# Reading Changes in a Minibinder Against Hfq

The target is Hfq, an RNA-binding protein from the Terrabacteria group.

Target sequence: MARTPTNLQDAVLNQIRKGNIPVTVYLVNGVQLKGVIRAFDNFTVMLEHEGKQLMVYKHAISTVSPMRPVNYLPASANAEQRRPAPAEGPGGG

Starting minibinder, 66 residues: PYYIRIRGRRVRVEPREDGLILTVENLDRRLFRAILRRFRNYFLIELPVPRGGKNYAVLTLQRRPQ

Structure prediction before any mutation:
């Protein structure tokens, strides 16, 4: 039985972690922390900030914003094309 | 999926099992902050579109745990 990657955010966080992509973490209390994600689980993110490791609860996080583009799917493996997007513009609704 | 307006800009909303996916064209800092304010009960990850083509971003939103 294959374990499904249960949600997009976990896949994105994992790519950010594996790529050592710097992030800005915006906390709900207005604090901003810049660093590199070293680990995460369903409830926490471990951020290395200025040489220190901080365990941050997702409950306290508003946004994780990578400082470099991240292809949220293995679309980086298909980066040969200039438009990896699904081509579904904001059409319908 | 459906559209909403934030600061006069169209934002595509795609509901999912455990959250929302927003697609927005030309995401800038003012619009981003407005989105954060509108969706303050959500945990967001910003997915900037790769360079080239149109300038848009995908934002993943899940309700913040507990």
């Amino acid at each position: 039985m294959a374990r499904t990657p249960t949600n997009l955010q976990d896949a994105v966080l994992n790519q950010i972690r594996k790529g050592n992509i710097p992030v800005t973490v915006y906390l709900v209390n207005g604090v901003q922390l810049k660093g590199v994600i070293r680990a995460f689980d369903n409830f926490t993110v471990m951020l290395e900030h200025e040489g220190k490791q901080l365990m941050v609860y997702k409950h306290a996080i508003s946004t994780v914003s990578p400082m470099r583009p991240v292809n949220y799917l293995p679309a980086s493996a298909n980066a040969e094309q200039r438009r990896p997007a699904p081509a579904e513009g904001p059409g319908g609704g | 999926p459906y559209y909403i307006r934030i600061r006069g800009r169209r934002v595509r909303v795609e509901p999912r099992e455990d959250g929302l996916i927003l697609t927005v064209e030309n995401l800038d800092r003012r619009l981003f902050r407005a989105i954060l304010r509108r969706f303050r009960n959500y945990f967001l990850i910003e997915l900037p579109v790769p360079r080239g083509g149109k300038n848009y971003a995908v934002l993943t939103l899940q309700r913040r745990p507990q």

Every structure and outcome here is computed, not measured, so laboratory results could turn out differently.

## F43Y

F43 lies in the binder's strand 4. The model cannot place the starting design reliably on Hfq, so no contacts can be assigned to this residue. Y43 keeps the aromatic ring and adds a hydroxyl. Does that small polar addition help?

Prediction: the variant comes out behind, and the starting design remains the best design so far. Its placement is still unreliable. One possible reason is that the hydroxyl is unwelcome in a greasy setting, but no contacts are available to test this.

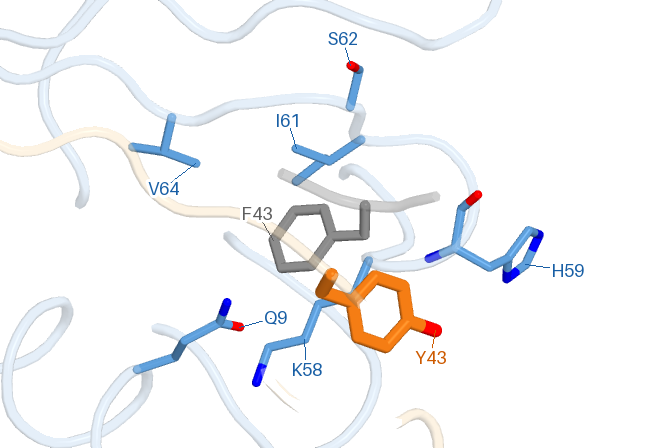
Close-up of F43Y, with the old side chain gray, the new one orange and target residues, including Q9, K58, I61 and V64, blue. Here and below, any dashes link polar atoms that lie close in one sampled model; some don't hold up in repeat predictions, and the text doesn't count them.

## P48V, Q62N and P65M

Three changes arrive together: P48V in strand 4, Q62N in strand 5 and P65M in the loop near the binder's end. The old residues have no dependable contacts. Two rigid prolines give way to flexible side chains, and Q62 becomes a shorter amide. What follows?

Prediction: predicted affinity is lower, so the starting design stays in place. The new residues have no trustworthy contacts either. Nothing in the model explains the drop or separates the three changes.

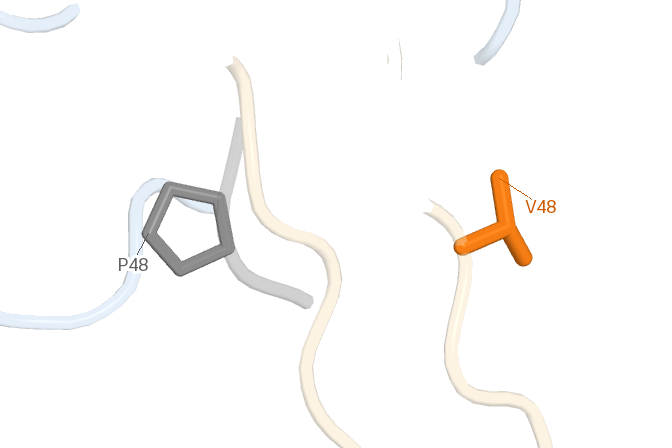
Close-up of P48V, with the old binder laid onto the new pose; no target residue is close enough to be drawn.

## G53W

G53 sits in a loop of the binder, again without a contact that can be trusted. W53 replaces the smallest residue with the largest aromatic one. Could a big ring find something to hold?

Prediction: this variant is inferior by the score, and the best design so far does not change. W53 gains no reliable contact. Glycine allows backbone shapes that other residues resist, so the loop may suffer from its loss.

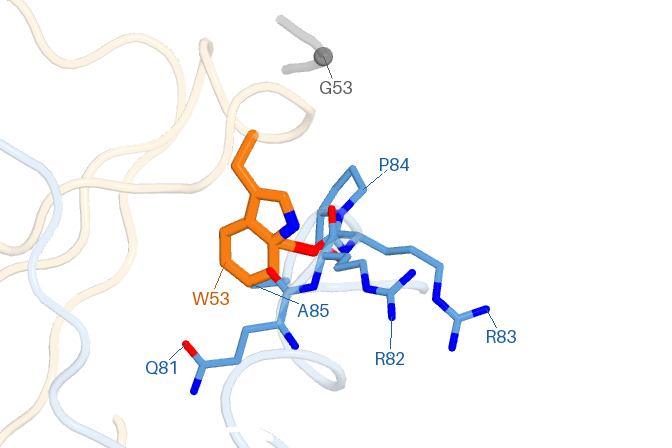
Close-up of G53W, with the old binder laid onto the new pose and target residues Q81, R82, R83, P84 and A85.

## F43Y, L47T and Q66S

F43Y returns, now with L47T in the same strand and Q66S at the binder's last position. None of the old residues has a dependable contact. Two greasy side chains become more polar, and the end residue becomes smaller. Does the company help Y43?

Prediction: binding is predicted to diminish, and the starting design is kept. The placement remains uncertain. Added polarity in strand 4 may be part of the problem, though the three effects cannot be separated.

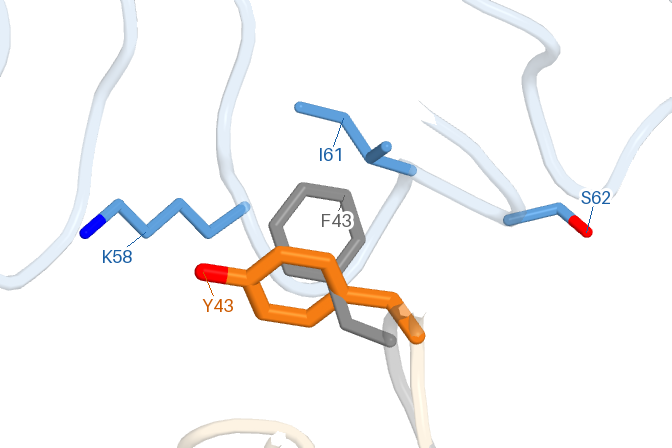
Close-up of F43Y, with the old binder laid onto the new pose and target residues K58, I61 and S62.

## L61A

L61 is in strand 5, and its contacts are also unknown. A61 keeps a nonpolar side chain but removes most of its bulk. Is less more here?

Prediction: the variant comes out far ahead and becomes the best design so far. The model now places the binder confidently, with A61 lightly touching the target's Q9. Since that contact is so slight, the benefit may come from removing bulk that hindered a good fit.

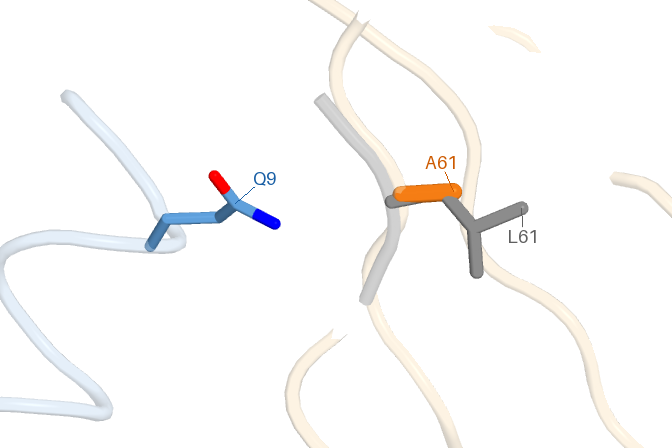
Close-up of L61A, with the old binder laid onto the new pose and target residue Q9.

## Y42T, L44F and P48W

All three changes fall in strand 4, whose contacts can now be read. Y42 lightly meets the target's I61 and S62. L44 pairs backbone to backbone with S62 and V64 and rests against T63. P48 sits against I16, I21 and P66. What happens with T42, F44 and W48?

Prediction: predicted binding is sharply reduced, so the L61A design is retained. The binder loses its reliable placement, and these contacts can no longer be counted on. The larger side chains at 44 and 48 may not fit, but the trial cannot say which change matters most.

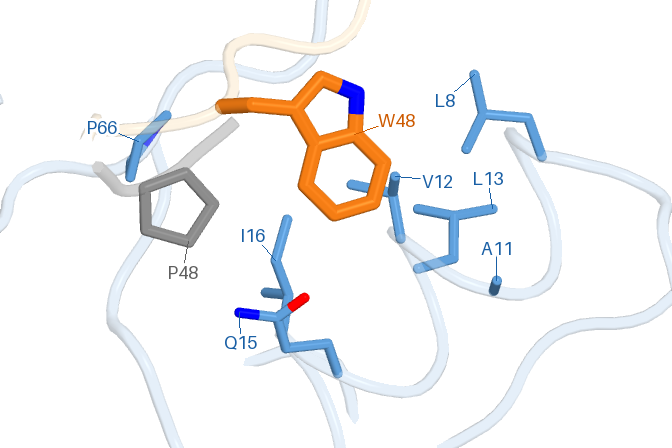
Close-up of P48W, with the variant laid onto the earlier design's pose and target residues including L8, V12, I16 and P66.

## L44I, T60I and Q62R

L44 has the contacts just described. In strand 5, T60 lies against L8 and Q9, with hydrogen bonds to Q9 from both its backbone and its side chain, while Q62 only grazes N7 and Q9. I44 keeps the greasy character, I60 trades a hydroxyl for more greasy surface, and R62 brings length and positive charge. Is the exchange worthwhile?

Prediction: the variant is superior by the score and becomes the best design so far. The binder shifts. I44 keeps its backbone pairing, I60 keeps its packing and backbone bond, and R62 lies against N7 and Q9, although near the like-charged K58. Extra greasy surface beside L8 may help, but the gain belongs to the set.

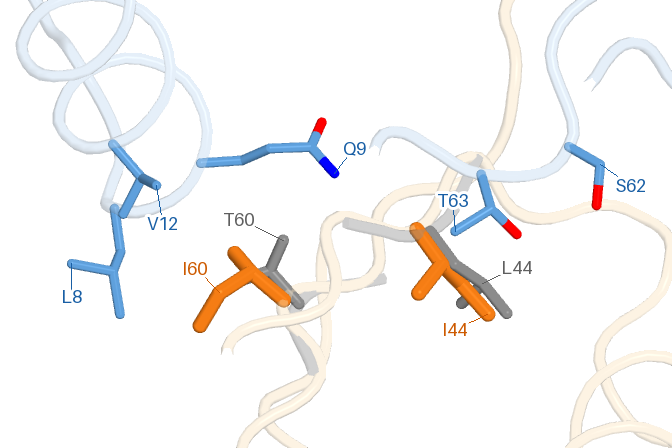
Close-up of L44I and T60I, with the old binder laid onto the new pose and target residues L8, Q9, V12, S62 and T63.

## I21Y

I21, in strand 3, packs against the target's L8. Y21 offers a larger, aromatic side chain with a hydroxyl. Would it cover L8 better?

Prediction: predicted affinity is much lower, and I21 stays. Y21 still meets L8, but binder residue I45 loses its contact with V12. The added size or polarity may disturb the neighboring packing.

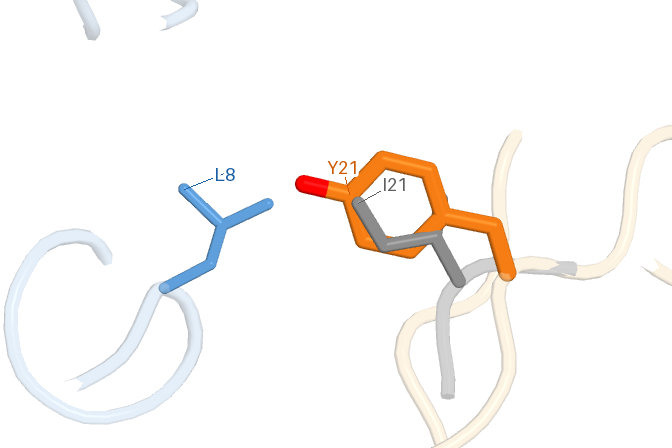
Close-up of I21Y, with target residue L8.

## A61P

A61, in strand 5, makes only a faint contact with Q9. P61 is also nonpolar, but its ring restricts the backbone. Can the strand accept it?

Prediction: the variant falls far behind, so A61 is kept. Reliable placement is lost. Proline lacks the backbone N–H that strands commonly use for pairing, which may explain the damage.

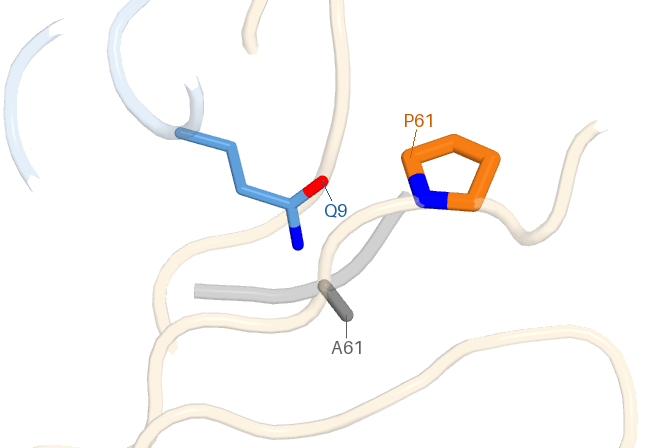
Close-up of A61P, with the variant laid onto the earlier design's pose and target residue Q9.

## F39Y

F39 is in a binder loop and has no lasting contact with Hfq. Y39 adds one hydroxyl. Can a residue away from the target matter?

Prediction: this change is predicted to boost binding, and it joins the best design so far. Y39 still does not touch the target. Elsewhere, R16 now packs on L8, and R62 is no longer noted close to K58's like charge. Why Y39 would cause this is not clear from the contacts.

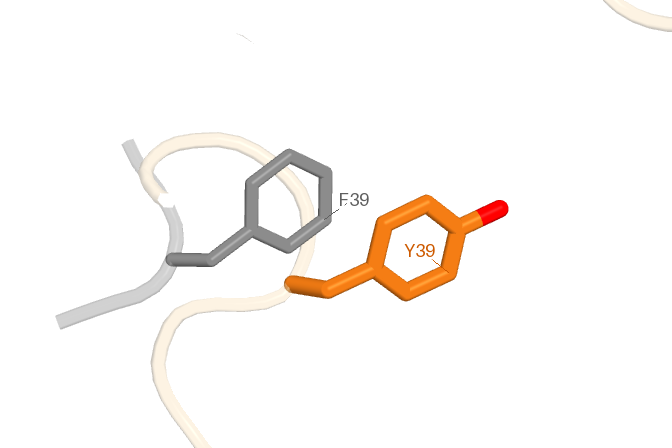
Close-up of F39Y; no target residue is close enough to be drawn.

## E46A, Y56N and P65S

E46, in strand 4, pairs through its backbone with V64 and hydrogen-bonds to S65. Y56, in strand 5, has no steady contact. P65, in the end loop, packs on the target's own F43 and K58. What do A46, N56 and S65 preserve?

Prediction: predicted binding is reduced, and the best design so far stands. A46 keeps the backbone pairing and packs on S65 but cannot make the side-chain hydrogen bond. The binder's S65 loses the proline's contacts, and R16 leaves L8. Lost packing near the end loop may contribute, though the changes are not separated.

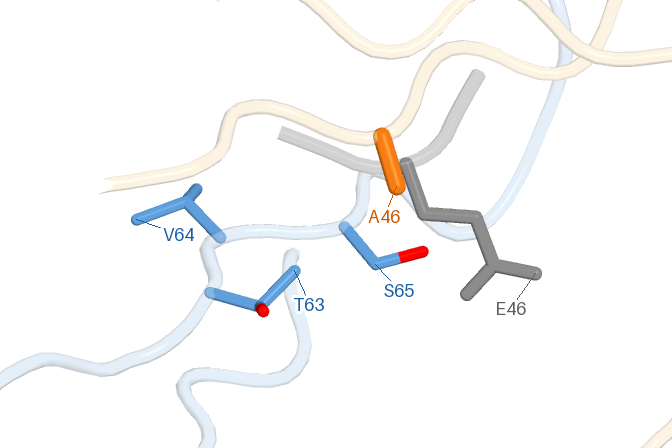
Close-up of E46A, with target residues T63, V64 and S65.

## F32G, F43Q and K54L

F32, on the binder's helix, packs on T63. The binder's F43 hydrogen-bonds to Q9 through its backbone and packs on Q9, L13, K58, I61 and V64. K54, in strand 5, has no steady contact. Can G32, Q43 and L54 hold the site?

Prediction: the variant is far inferior by the score, so none of the three changes is kept. Confident placement disappears. Replacing two aromatic rings probably removes valuable greasy contact, but the share due to each change is unknown.

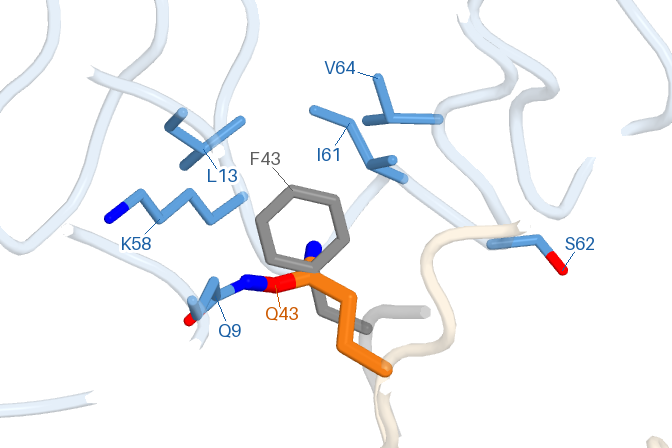
Close-up of F43Q, with target residues including Q9, L13, K58, I61 and V64.

## E25K, F43W and P65V

E25, in strand 3, has no steady contact with Hfq. The binder's F43 has the broad packing just described, and P65 rests on the target's F43 and K58. K25 reverses a charge, W43 enlarges a ring, and V65 replaces proline. Is a bigger aromatic better?

Prediction: binding is predicted to diminish greatly, and the best design so far is unchanged. W43 retains all of F43's listed contacts, but V65 loses K58, R16 loses L8, and the binder shifts. W43's extra bulk may strain the fit, although the contacts do not settle the matter.

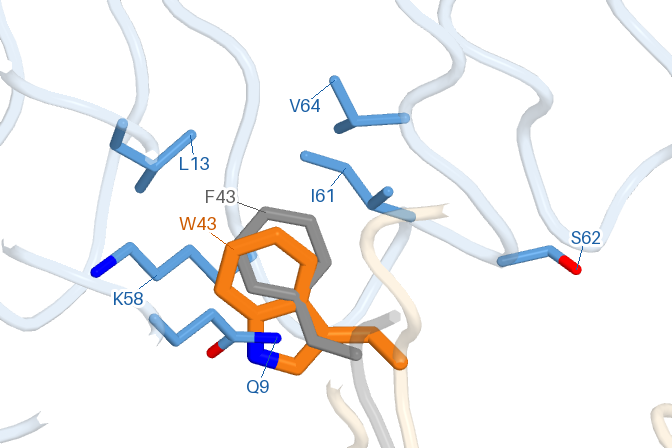
Close-up of F43W, with target residues including Q9, L13, K58, I61 and V64.

## R16E, R62E and P65L

R16, in strand 2, packs on L8. R62, in strand 5, packs on N7 and Q9. P65 meets the target's F43 and K58. Two long positive side chains become shorter negative ones, and proline becomes leucine. Does the site accept E16, E62 and L65?

Prediction: the variant comes out far behind, leaving the best design so far as it was. The binder shifts: E16 only grazes S76, E62 hydrogen-bonds to N7, and L65 moves to N42. The shorter glutamates may cover less of the surface, but no single change can be blamed.

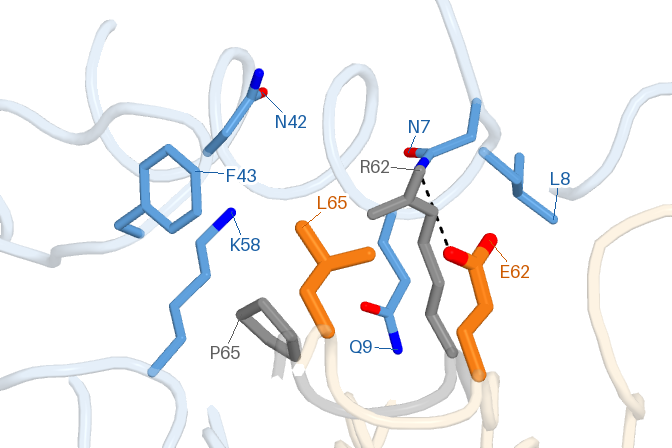
Close-up of P65L and R62E, with target residues N7, L8, Q9, N42, F43 and K58.

## F32M, P50R and R64A

F32 packs on T63 from the helix. P50, in strand 4, has no steady contact. R64, in the end loop, packs on K58 and H59 and hydrogen-bonds to the backbone of H59 and I61. M32 is greasy and flexible, R50 adds a charge, and A64 gives up R64's hydrogen bonds. Is that too much to lose?

Prediction: predicted binding is improved, and this becomes the best design so far. M32 still packs on T63, and A64 on K58 and H59. I60 gains V12, while E46 loses its bond to S65. Removing a positive charge near K58 may offset the lost bonds, but the benefit is shared among three changes.

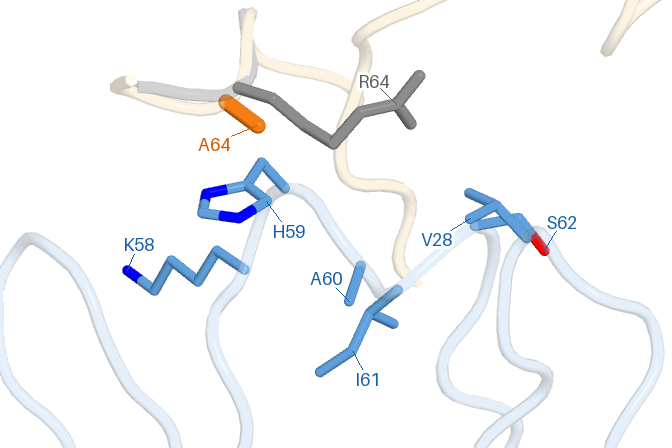
Close-up of R64A, with target residues V28, K58, H59, A60, I61 and S62.

## M32Y, F43G and A61V

M32 packs on T63, the binder's F43 holds its broad patch, and A61 barely reaches Q9. Y32 brings an aromatic ring and a hydroxyl, G43 removes a whole side chain, and V61 restores some bulk. Can the gains cover the loss?

Prediction: predicted affinity is far lower, and the variant is set aside. Y32 does gain a hydrogen bond to T63, and V61 still touches Q9 lightly. G43 keeps only the backbone bond to Q9. Losing the ring's packing is a likely contributor, though not an isolated cause.

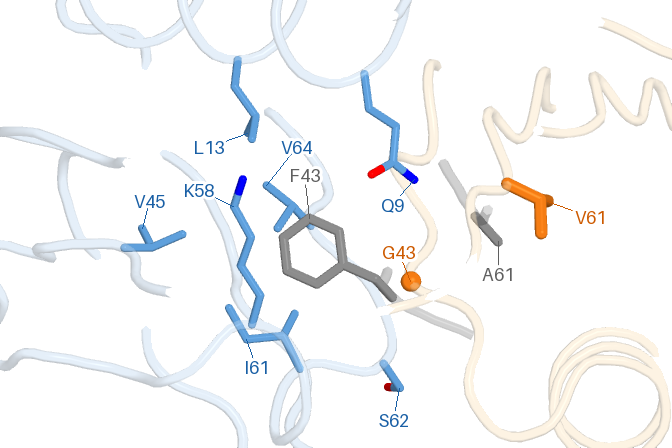
Close-up of F43G and A61V, with target residues including Q9, L13, K58, I61 and V64.

## The final design and what Hfq wants

The F32M, P50R and R64A variant is the overall best, predicted to be far better than the start. It also carries L44I, T60I, Q62R, F39Y and L61A.

Final minibinder: PYYIRIRGRRVRVEPREDGLILTVENLDRRLMRAILRRYRNYFIIELPVRRGGKNYAVLIARRAPQ

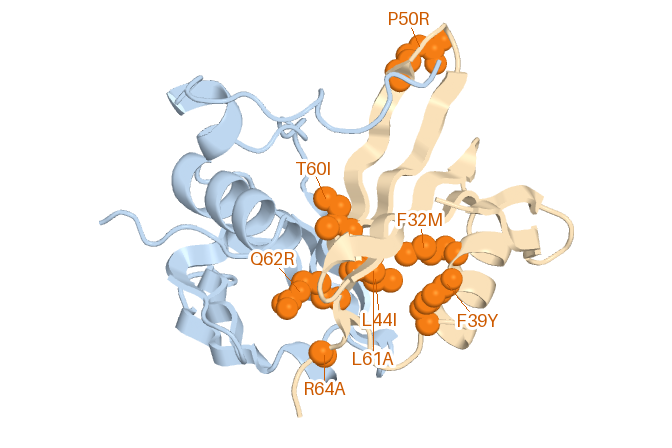
The whole final complex, with the target pale blue, the binder pale orange and the side chains that differ from the start shown as orange spheres.

The predictions favor a greasy center built on strands 4 and 5. Keep phenylalanine at 43, where it packs on Q9, L13, K58, I61 and V64. Tyrosine alone fared worse, though before placement was reliable; glutamine, tryptophan and glycine appeared only in losing groups. Around it, I45, L47 and I60 cover greasy target residues such as V12 and Y72, while I44 and E46 pair with the target strand through their backbones. I21 suits L8 better than tyrosine does.

Keep position 61 small: alanine clearly beats leucine and proline in single changes, while valine was tested only in company. At 16 and 62, arginine's length appears useful, but the switch to glutamate was tested at both together. Methionine at 32 and alanine at 64 belong to a winning group, so their separate value is unknown.

Be wary of bulk in strand 4, of proline at 61 and of tryptophan at loop position 53. Leave P65 alone for now: every replacement lost, but never by itself. Finally, Y39 shows that a residue without target contact can still matter in the prediction.